# What makes a nanobody better against a RelE/ParE family toxin from Aureispira

The target is a type II toxin-antitoxin system RelE/ParE family toxin from an unclassified Aureispira; the sequence shown may be one domain of it.

Target sequence: MAKVTVKYSTRALNDLEEIEEYYNQYPSSKQMGQIFQQVEGLKVQPLRGRPIPELKDDKNIRHVNAGNYRVIYHVIAEYLLMILRVFHVRRQLNPNDDLDFNN

Starting nanobody: QVQLVESGGGLVQPGGSLRLSCVDSRSNYKYPIRNWYRQAPGKERELVAALNPFGYTIYADSVKGRFTISRDNAKNTVYLQMRDLKPEDTAVYYCNLEILLEPGPDPWGQGTQVTVSS

Structure prediction before any mutation:
């Protein structure tokens, strides 16, 4: 079976840097590891996440939860995903401001 | 152009240890996931360990507690420390960079043989 490729937007990588900087203060936290495991799981089951409620008409913009975070991703092709953003679950998502569908 | 070179494989007795190294002498990617895969004869290549750019790791269930992935950024080297080796660990071990931001194919090494046998 062909391997699913996962890419990250620049904004998603910046999100992860901010999350890492926050959890540097809390070395026992498992949050970053949970995010990593959830994204790796998408390589096996790219459609296991659910369409985001903020864009219910688009079945290809999906999320999974990783502890206190939502990982928002775009199924671009059968074997290609892009991680768009990583948000705290309590943050309100505004698709027009928060999502950038580069490429 | 990225070149990955594995070393440290060899023949070892059950219960023994080896440390694999993978030198990445030309990469300037900011956000690689660094992976070790293995492939035994007649089997599919399988992920053994992954280390993301933020230092978090994933291991295959069959190696948890026995193998440790780590990196030395000053040497552009990723390691796989293998302890308590078993005959079922016999395989060619490959390192791989998973490129998260830039387009293009993920680079692979040519592999190093690990043989666990009495």
């Amino acid at each position: 079976m062909a391997k699913v490729t996962v890419k990250y937007s620049t904004r998603a990588l910046n999100d992860l840097e901010e999350i890492e900087e926050y959890y540097n203060q809390y070395p026992s936290s498992k949050q970053m590891g949970q995010i990593f495991q959830q994204v790796e799981g998408l390589k096996v089951q790219p459609l296991r996440g659910r369409p985001i409620p903020e864009l219910k008409d688009d079945k290809n913009i999906r999320h999974v939860n990783a502890g206190n975070y939502r990982v928002i991703y775009h199924v671009i092709a059968e074997y290609l995903l892009m991680i768009l953003r990583v948000f705290h679950v309590r943050r309100q998502l505004n698709p027009n401001d928060d999502l950038d569908f580069n490429n | 152009q990225v070149q990955l070179v594995e070393s440290g494989g060899g023949l070892v007795q059950p219960g023994g240890s080896l440390r694999l190294s993978c030198v990445d002498s030309r990469s300037n990617y900011k956000y690689p996931i660094r992976n070790w895969y293995r492939q035994a004869p007649g089997k599919e290549r399988e992920l053994v360990a992954a280390l993301n750019p933020f230092g978090y790791t994933i291991y295959a269930d069959s190696v948890k507690g026995r193998f440790t992935i780590s990196r030395d950024n000053a040497k552009n080297t990723v390691y796989l420390q293998m302890r308590d080796l078993k005959p079922e660990d016999t395989a060619v071990y490959y390192c791989n960079l998973e490129i998260l931001l830039e387009p293009g194919p993920d680079p692979w090494g040519q592999g190093t043989q690990v043989t666990v046998s009495s």

Every structure and effect discussed here is the output of a structural model, likely to hold but never tested at the bench. Residues are numbered sequentially along each chain, not by an antibody scheme.

## Ile58Leu

Ile58 sat in CDR2 of the nanobody, with its side chain against the target's Phe36, Gln37 and Glu40. The replacement, leucine, has the same size and greasiness but branches at a different point. The variant outperformed the starting design in silico by a wide margin and became the parent. Leu58 touched the same three target residues, so the contacts don't explain the gain. A better fit of the leucine shape against Phe36 is a possible reason, no more than that.

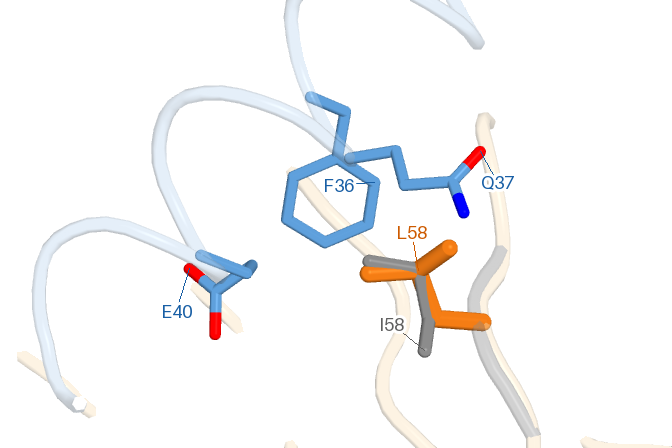
Close-up of Ile58Leu with the target's Phe36, Gln37 and Glu40; the old side chain is gray, the new one orange and the target's residues blue. In every panel, a dashed line is a polar contact in that particular model; the text follows the consensus of the predictions, so the two can differ.

## Asp106Arg

Asp106, late in CDR3, lay near the target's Lys7 but made little contact with it. Arginine reversed the charge at this position and added length. The calculation strongly disfavored the variant, and the parent stayed as it was. Arg106 found no lasting partner on the target. Nearby, Pro103 moved against Thr5 and Lys7, while the backbone hydrogen bonds from Ile99 and Glu102 to Lys7 disappeared, as did Tyr56's packing on Glu20. The likely reason is repulsion, since a positive side chain was placed beside a lysine.

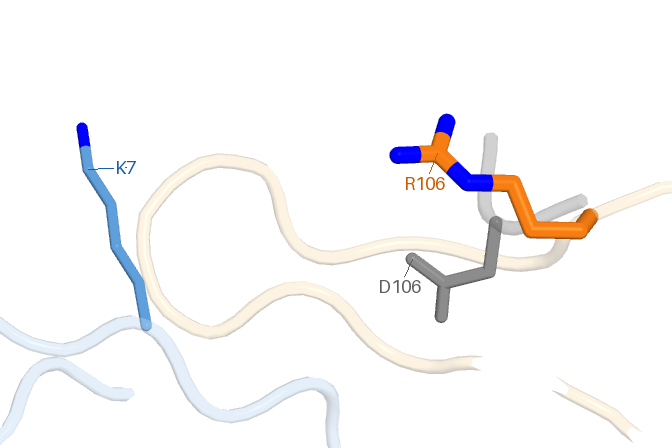
Close-up of Asp106Arg with the target's Lys7.

## Phe54Arg + Leu100Pro

Two replacements came together here. Phe54, in CDR2, rested its ring on the target's Leu16, Glu17, Glu20 and Met32. Leu100, in CDR3, packed on Tyr8 and shared a backbone-to-backbone hydrogen bond with it. The variant scored far below the parent and was dropped. The model gave no reliable placement for it, so there are no new contacts to read. Arginine swaps a greasy ring for a charged chain, and proline cannot offer a backbone hydrogen for bonding; either could have done the damage, and this pair can't say which.

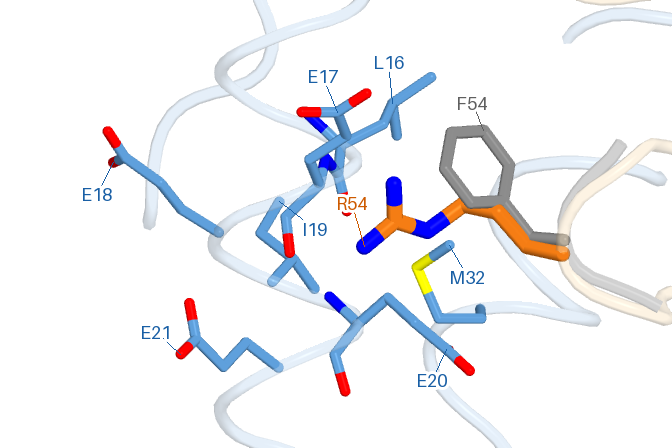
Close-up of Phe54Arg, laid onto the earlier design's pose, with the target's Leu16, Glu17, Glu20 and Met32 among the residues drawn.

## Tyr56Phe + Leu100Phe

Tyr56, in CDR2, made a hydrogen bond to the target's Glu20 and packed on Glu20, Met32 and Gly33. Phenylalanine keeps the ring and loses the hydroxyl. In the same variant, Leu100, the CDR3 neighbor of Tyr8, was exchanged for a bulkier phenylalanine. Together the two were expected to hurt badly, and the parent was kept. Once more the model could not settle on a trustworthy pose. Losing the polar group that met Glu20 may have contributed, as may the extra bulk at position 100, but the effects can't be separated.

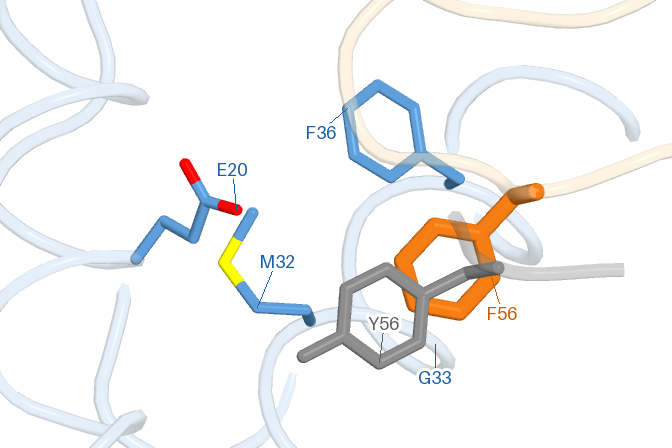
Close-up of Tyr56Phe with the target's Glu20, Met32, Gly33 and Phe36.

## Pro32Val + Glu98Asp

Pro32, in CDR1, had no steady contact with the target. Glu98, in CDR3, formed a salt bridge with the target's Lys43 while sitting uncomfortably close to Glu40, which is also negative. Aspartate keeps the charge on a shorter side chain. This variant was superior by the score and became the new parent, carrying both replacements forward. Asp98 now reached Lys3 as well as Lys43, though it was still near Glu40. Elsewhere in CDR3, Asn96 gained a hydrogen bond to Lys3, Gly104 a backbone hydrogen bond to Lys7, and Asp106 a salt bridge with Lys7. Val32 still touched nothing. The added polar contacts with lysines are a plausible reason, but the share of each replacement is unknown.

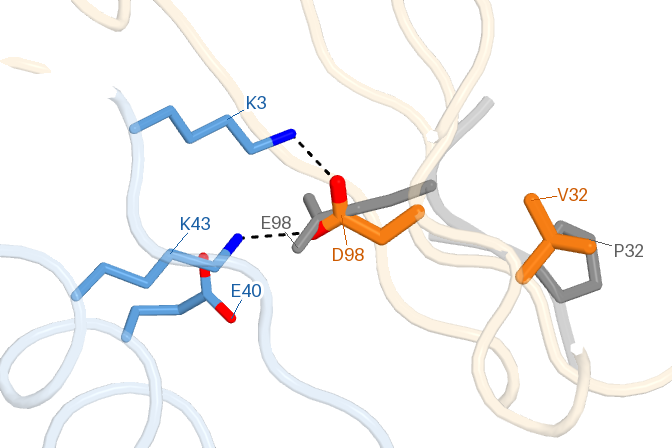
Close-up of Glu98Asp and Pro32Val with the target's Lys3, Glu40 and Lys43.

## Asn96Glu

Asn96, in CDR3, held the hydrogen bond to the target's Lys3 that had appeared in the new parent. Glutamate is longer and negatively charged, which on paper could suit a lysine. The score barely distinguished this variant from the parent, which was retained. Glu96 made no steady contact with the target at all. The hydrogen bond to Lys3 therefore seems to have counted for little in the prediction.

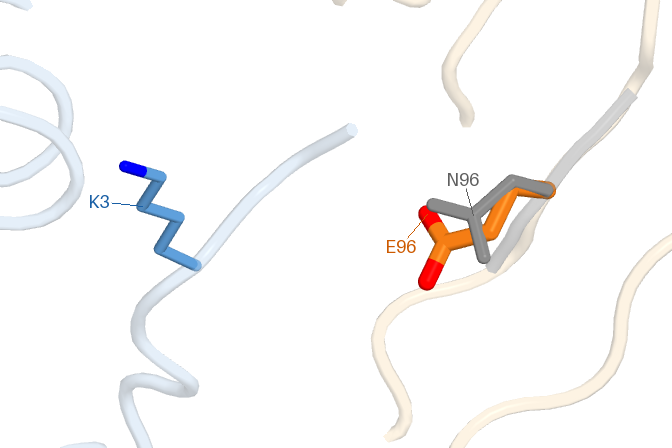
Close-up of Asn96Glu with the target's Lys3.

## Asn52Pro

Asn52, in CDR2, packed on the target's Phe36. Proline is less polar but stiffens the backbone. The variant underperformed in silico, and the parent was unchanged. Pro52 still lay against Phe36, and Pro53 and Tyr56 joined it there, while Leu47 came to rest on Glu40. Ile33 of CDR1, however, lost its own contact with Phe36. The stiffer residue may have shifted the loop into a poorer arrangement, although the contact list alone doesn't settle the matter.

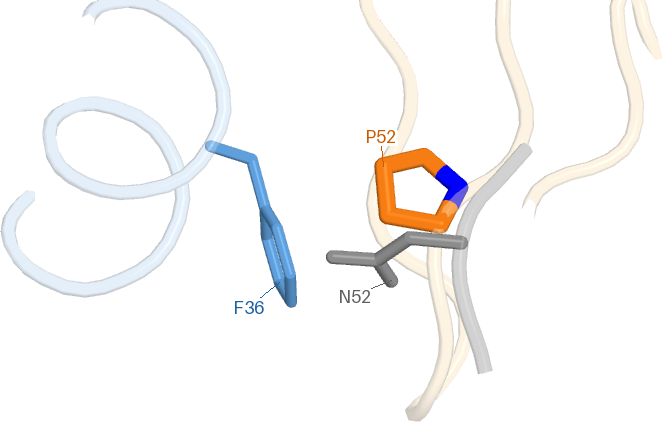
Close-up of Asn52Pro with the target's Phe36.

## Asp106Gln

Asp106 was now in a salt bridge with the target's Lys7. Glutamine removes the charge and stays polar. By the score this variant was on a par with the parent, which remained in place. Gln106 had no steady contact, and Pro103 packed on Thr5 and Lys7. Gone were the bonds from Asn96 and Asp98 to Lys3 and the backbone hydrogen bond from Ile99 to Lys7. Compared with arginine at the same position, a neutral side chain was tolerated, probably because it doesn't repel Lys7.

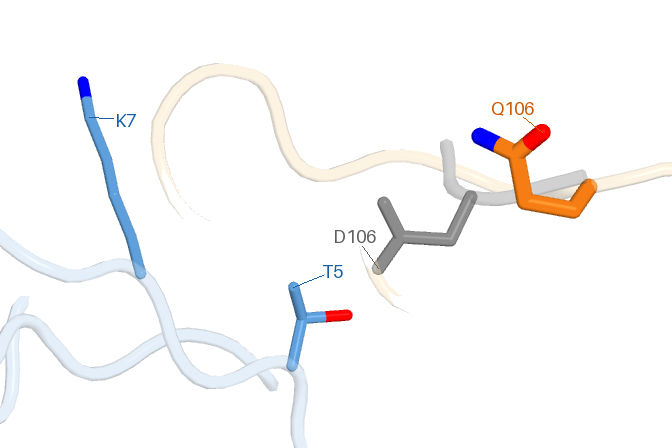
Close-up of Asp106Gln with the target's Thr5 and Lys7.

## Asp98Asn

Asp98 formed salt bridges with the target's Lys3 and Lys43, with Glu40's like charge close by. Asparagine is almost the same size but uncharged. The calculation favored this variant, so Asn98 was carried forward in a new parent. Its side chain formed a hydrogen bond to the backbone of Val6 and another to Lys43. The bond between Asn96 and Lys3 was lost. A likely reason is that a neutral side chain could still bond to Lys43 without facing Glu40 as a second negative charge.

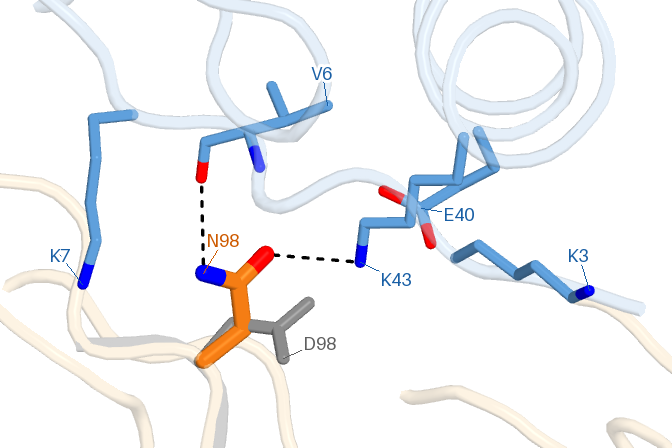
Close-up of Asp98Asn with the target's Lys3, Val6, Lys7, Glu40 and Lys43.

## Phe54Tyr + Leu101Val

Phe54 still covered the target's Leu16, Glu17, Glu20 and Met32; tyrosine adds a hydroxyl to that ring. Leu101, in CDR3, packed on Thr10 and Leu13, and valine is one carbon shorter. The pair scored below the parent, which was kept. Tyr54 gained a hydrogen bond to Glu17 but no longer packed on Leu16, and Val101 kept Leu13 but lost Thr10. Tyr56 moved from Glu20 toward Gly33. Reduced greasy contact is a reasonable explanation, though this variant doesn't show which replacement was responsible.

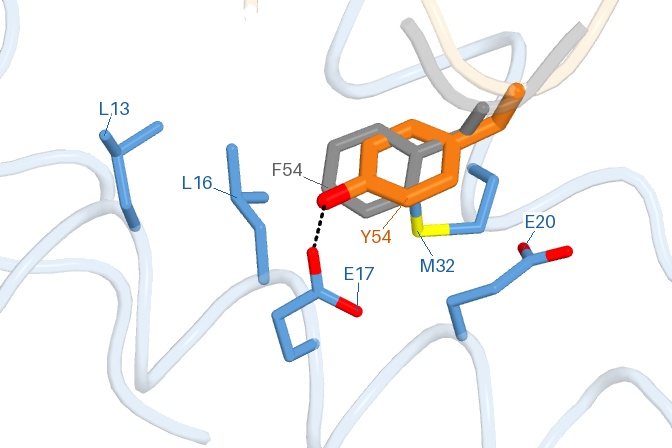
Close-up of Phe54Tyr with the target's Leu13, Leu16, Glu17, Glu20 and Met32.

## Asn98Glu

This replacement put the original residue back at position 98, in place of the asparagine that bonded to Val6's backbone and Lys43. It was inferior by the score, and Asn98 stayed. Glu98 recovered a salt bridge with Lys43, but again sat close to Glu40, and the backbone hydrogen bond from Gly104 to Lys7 was lost. Repulsion from Glu40 would account for this result and for the previous one at this position.

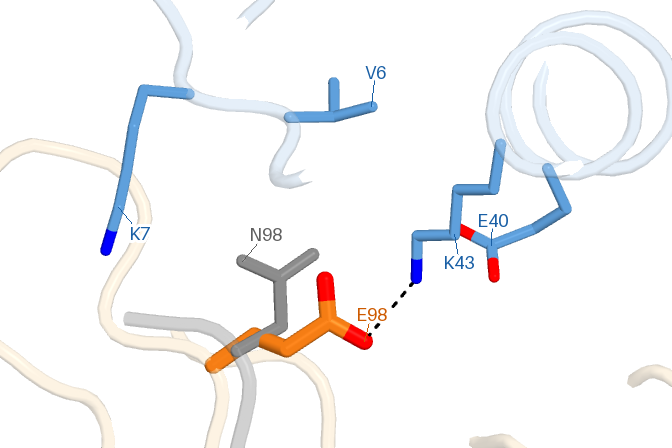
Close-up of Asn98Glu with the target's Val6, Lys7, Glu40 and Lys43.

## Glu102Met

Glu102, in CDR3, met the target through its backbone, which formed a hydrogen bond to Lys7. Methionine changes the side chain from charged to greasy. The predicted effect was close to nil, and the parent stayed. Met102 made the same backbone bond. The side chain probably matters little here because the backbone makes the contact.

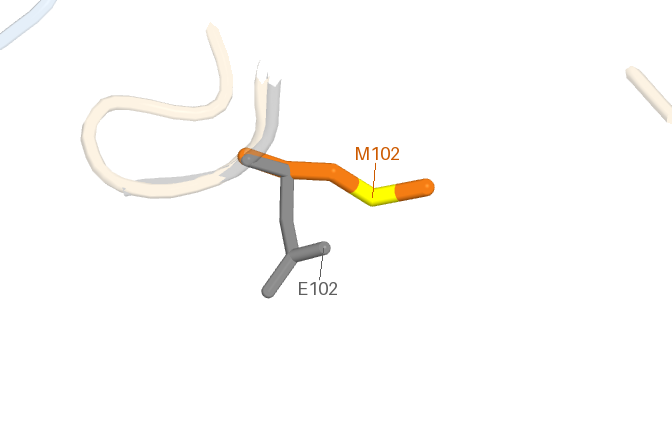
Close-up of Glu102Met, where no target residue is close enough to be drawn.

## Tyr31Phe + Phe54Leu

Tyr31, in CDR1, packed on the target's Leu13 and Glu17 and formed a hydrogen bond to Glu17. Phenylalanine lacks the hydroxyl. Alongside it, Phe54's ring was exchanged for the smaller leucine. The variant was expected to hurt, and neither replacement was kept. Phe31 touched only Leu13, and Leu54 only Glu20. Less contact on both sides fits the outcome, but the two can't be told apart.

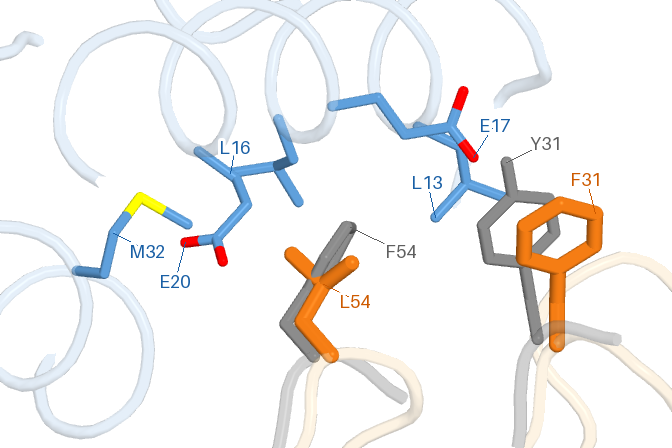
Close-up of Phe54Leu and Tyr31Phe with the target's Leu13, Leu16, Glu17, Glu20 and Met32.

## Phe54Lys + Tyr56Thr

Here Phe54 gave way to a positively charged lysine, while Tyr56, which bonded to Glu20 and packed on Glu20 and Met32, became the much smaller threonine. The calculation disfavored the pair heavily, and the parent stood. No dependable pose came out of the model. Two aromatic rings were lost at once, which may be reason enough, but their shares are unresolved.

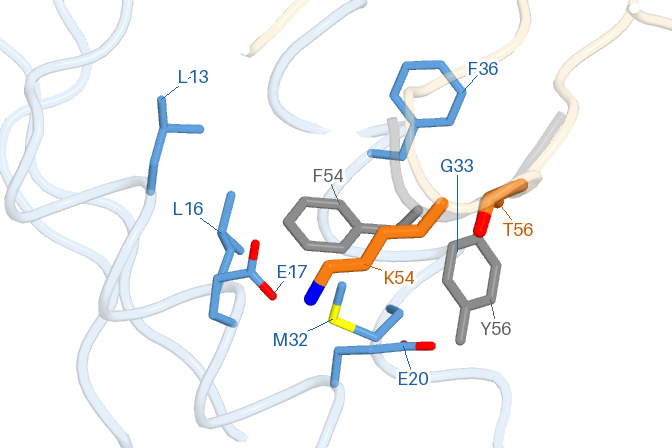
Close-up of Phe54Lys and Tyr56Thr, laid onto the earlier design's pose, with the target's Leu16, Glu17, Glu20, Met32 and Phe36 among the residues drawn.

## Phe54Lys

This variant tested the lysine alone, with Tyr56 intact. Phe54's neighbors on the target include two glutamates, Glu17 and Glu20, so a positive charge might look attractive. It scored far below the parent all the same. Lys54 did form a salt bridge with Glu20, but lost Leu16, Glu17 and Met32. Tyr56 gave up its bond to Glu20 and shifted to Gly33 and Phe36, and Tyr31 no longer packed on Glu17. One salt bridge apparently couldn't replace the ring's greasy contacts.

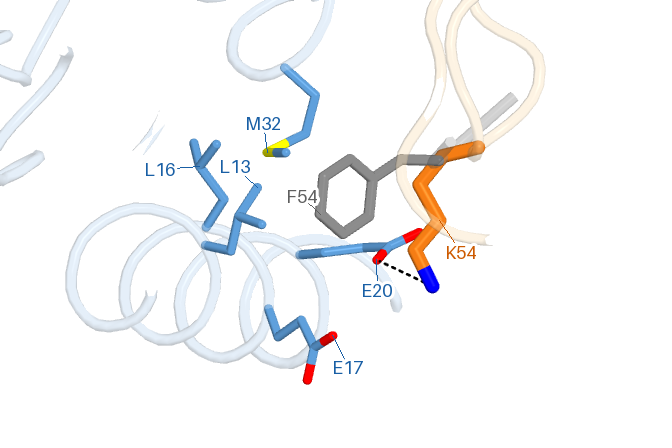
Close-up of Phe54Lys with the target's Leu13, Leu16, Glu17, Glu20 and Met32.

## Phe54Tyr

Tyrosine now replaced Phe54 without the valine at 101, a change of a single hydroxyl on the ring that covered Leu16, Glu17, Glu20 and Met32. In silico it underperformed by a large margin, and Phe54 was retained. Tyr54 kept all four contacts and added a hydrogen bond to Glu17, while Tyr56 traded Glu20 for Gly33. The contacts hardly explain so large a drop; the cost of placing a polar group in a mostly greasy spot is one possibility.

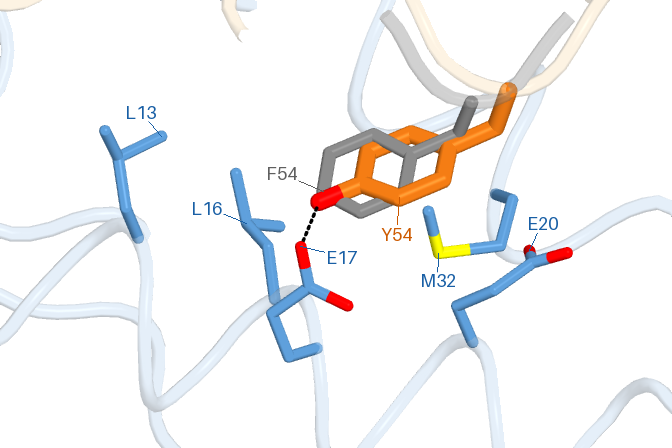
Close-up of Phe54Tyr with the target's Leu13, Leu16, Glu17, Glu20 and Met32.

## Thr57Ser

Thr57, in CDR2, only grazed the target's Phe36. Serine keeps the hydroxyl and drops a methyl group. The variant scored level with the parent, which was not changed. Ser57 grazed Phe36 in the same way, so little was there to gain or lose.

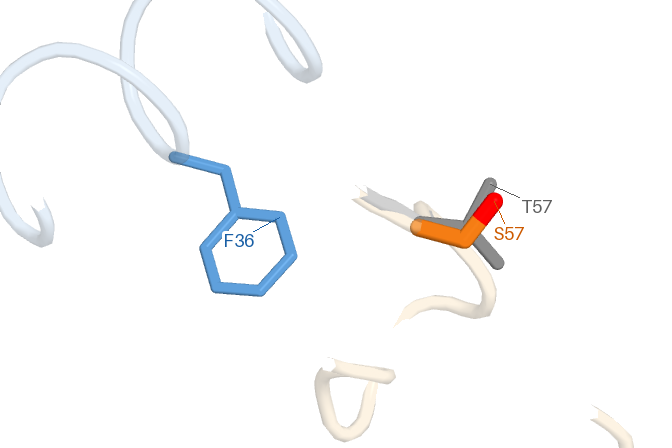
Close-up of Thr57Ser with the target's Phe36.

## The final design

The best design overall was the parent that emerged from Asp98Asn. It differs from the start by Pro32Val, Ile58Leu and Glu98Asn, and was predicted to be far better.

Final nanobody: QVQLVESGGGLVQPGGSLRLSCVDSRSNYKYVIRNWYRQAPGKERELVAALNPFGYTLYADSVKGRFTISRDNAKNTVYLQMRDLKPEDTAVYYCNLNILLEPGPDPWGQGTQVTVSS

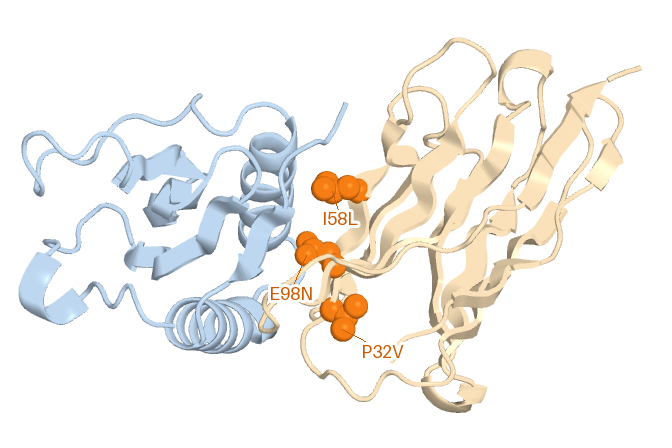
The whole final complex, with the target in pale blue, the binder in pale orange and the side chains that differ from the start as orange spheres.

## What this target wants from a binder

The predictions favor a greasy, unadorned aromatic ring at binder position 54, set over the target's Leu16, Glu17, Glu20 and Met32. Lysine and tyrosine each hurt badly there on their own, even while gaining a polar contact with a glutamate. Arginine and leucine also appeared in losing variants, but only alongside other changes.

Position 58 favors leucine over isoleucine against Phe36, Gln37 and Glu40. Position 98 favors a neutral side chain that can hydrogen bond, as asparagine does with Lys43 and Val6's backbone; glutamate was worse there, probably because of Glu40. Near Lys7, position 106 accepts aspartate or glutamine, but a positive charge is best avoided. Proline at position 52 is also disfavored.

Tyr31, Tyr56, Leu100 and Leu101 are sensible to keep for their contacts, with some doubt, since they were only ever changed in pairs. Positions 57, 96 and 102 tolerated the one replacement each received, which makes them reasonable places for changes made for other purposes.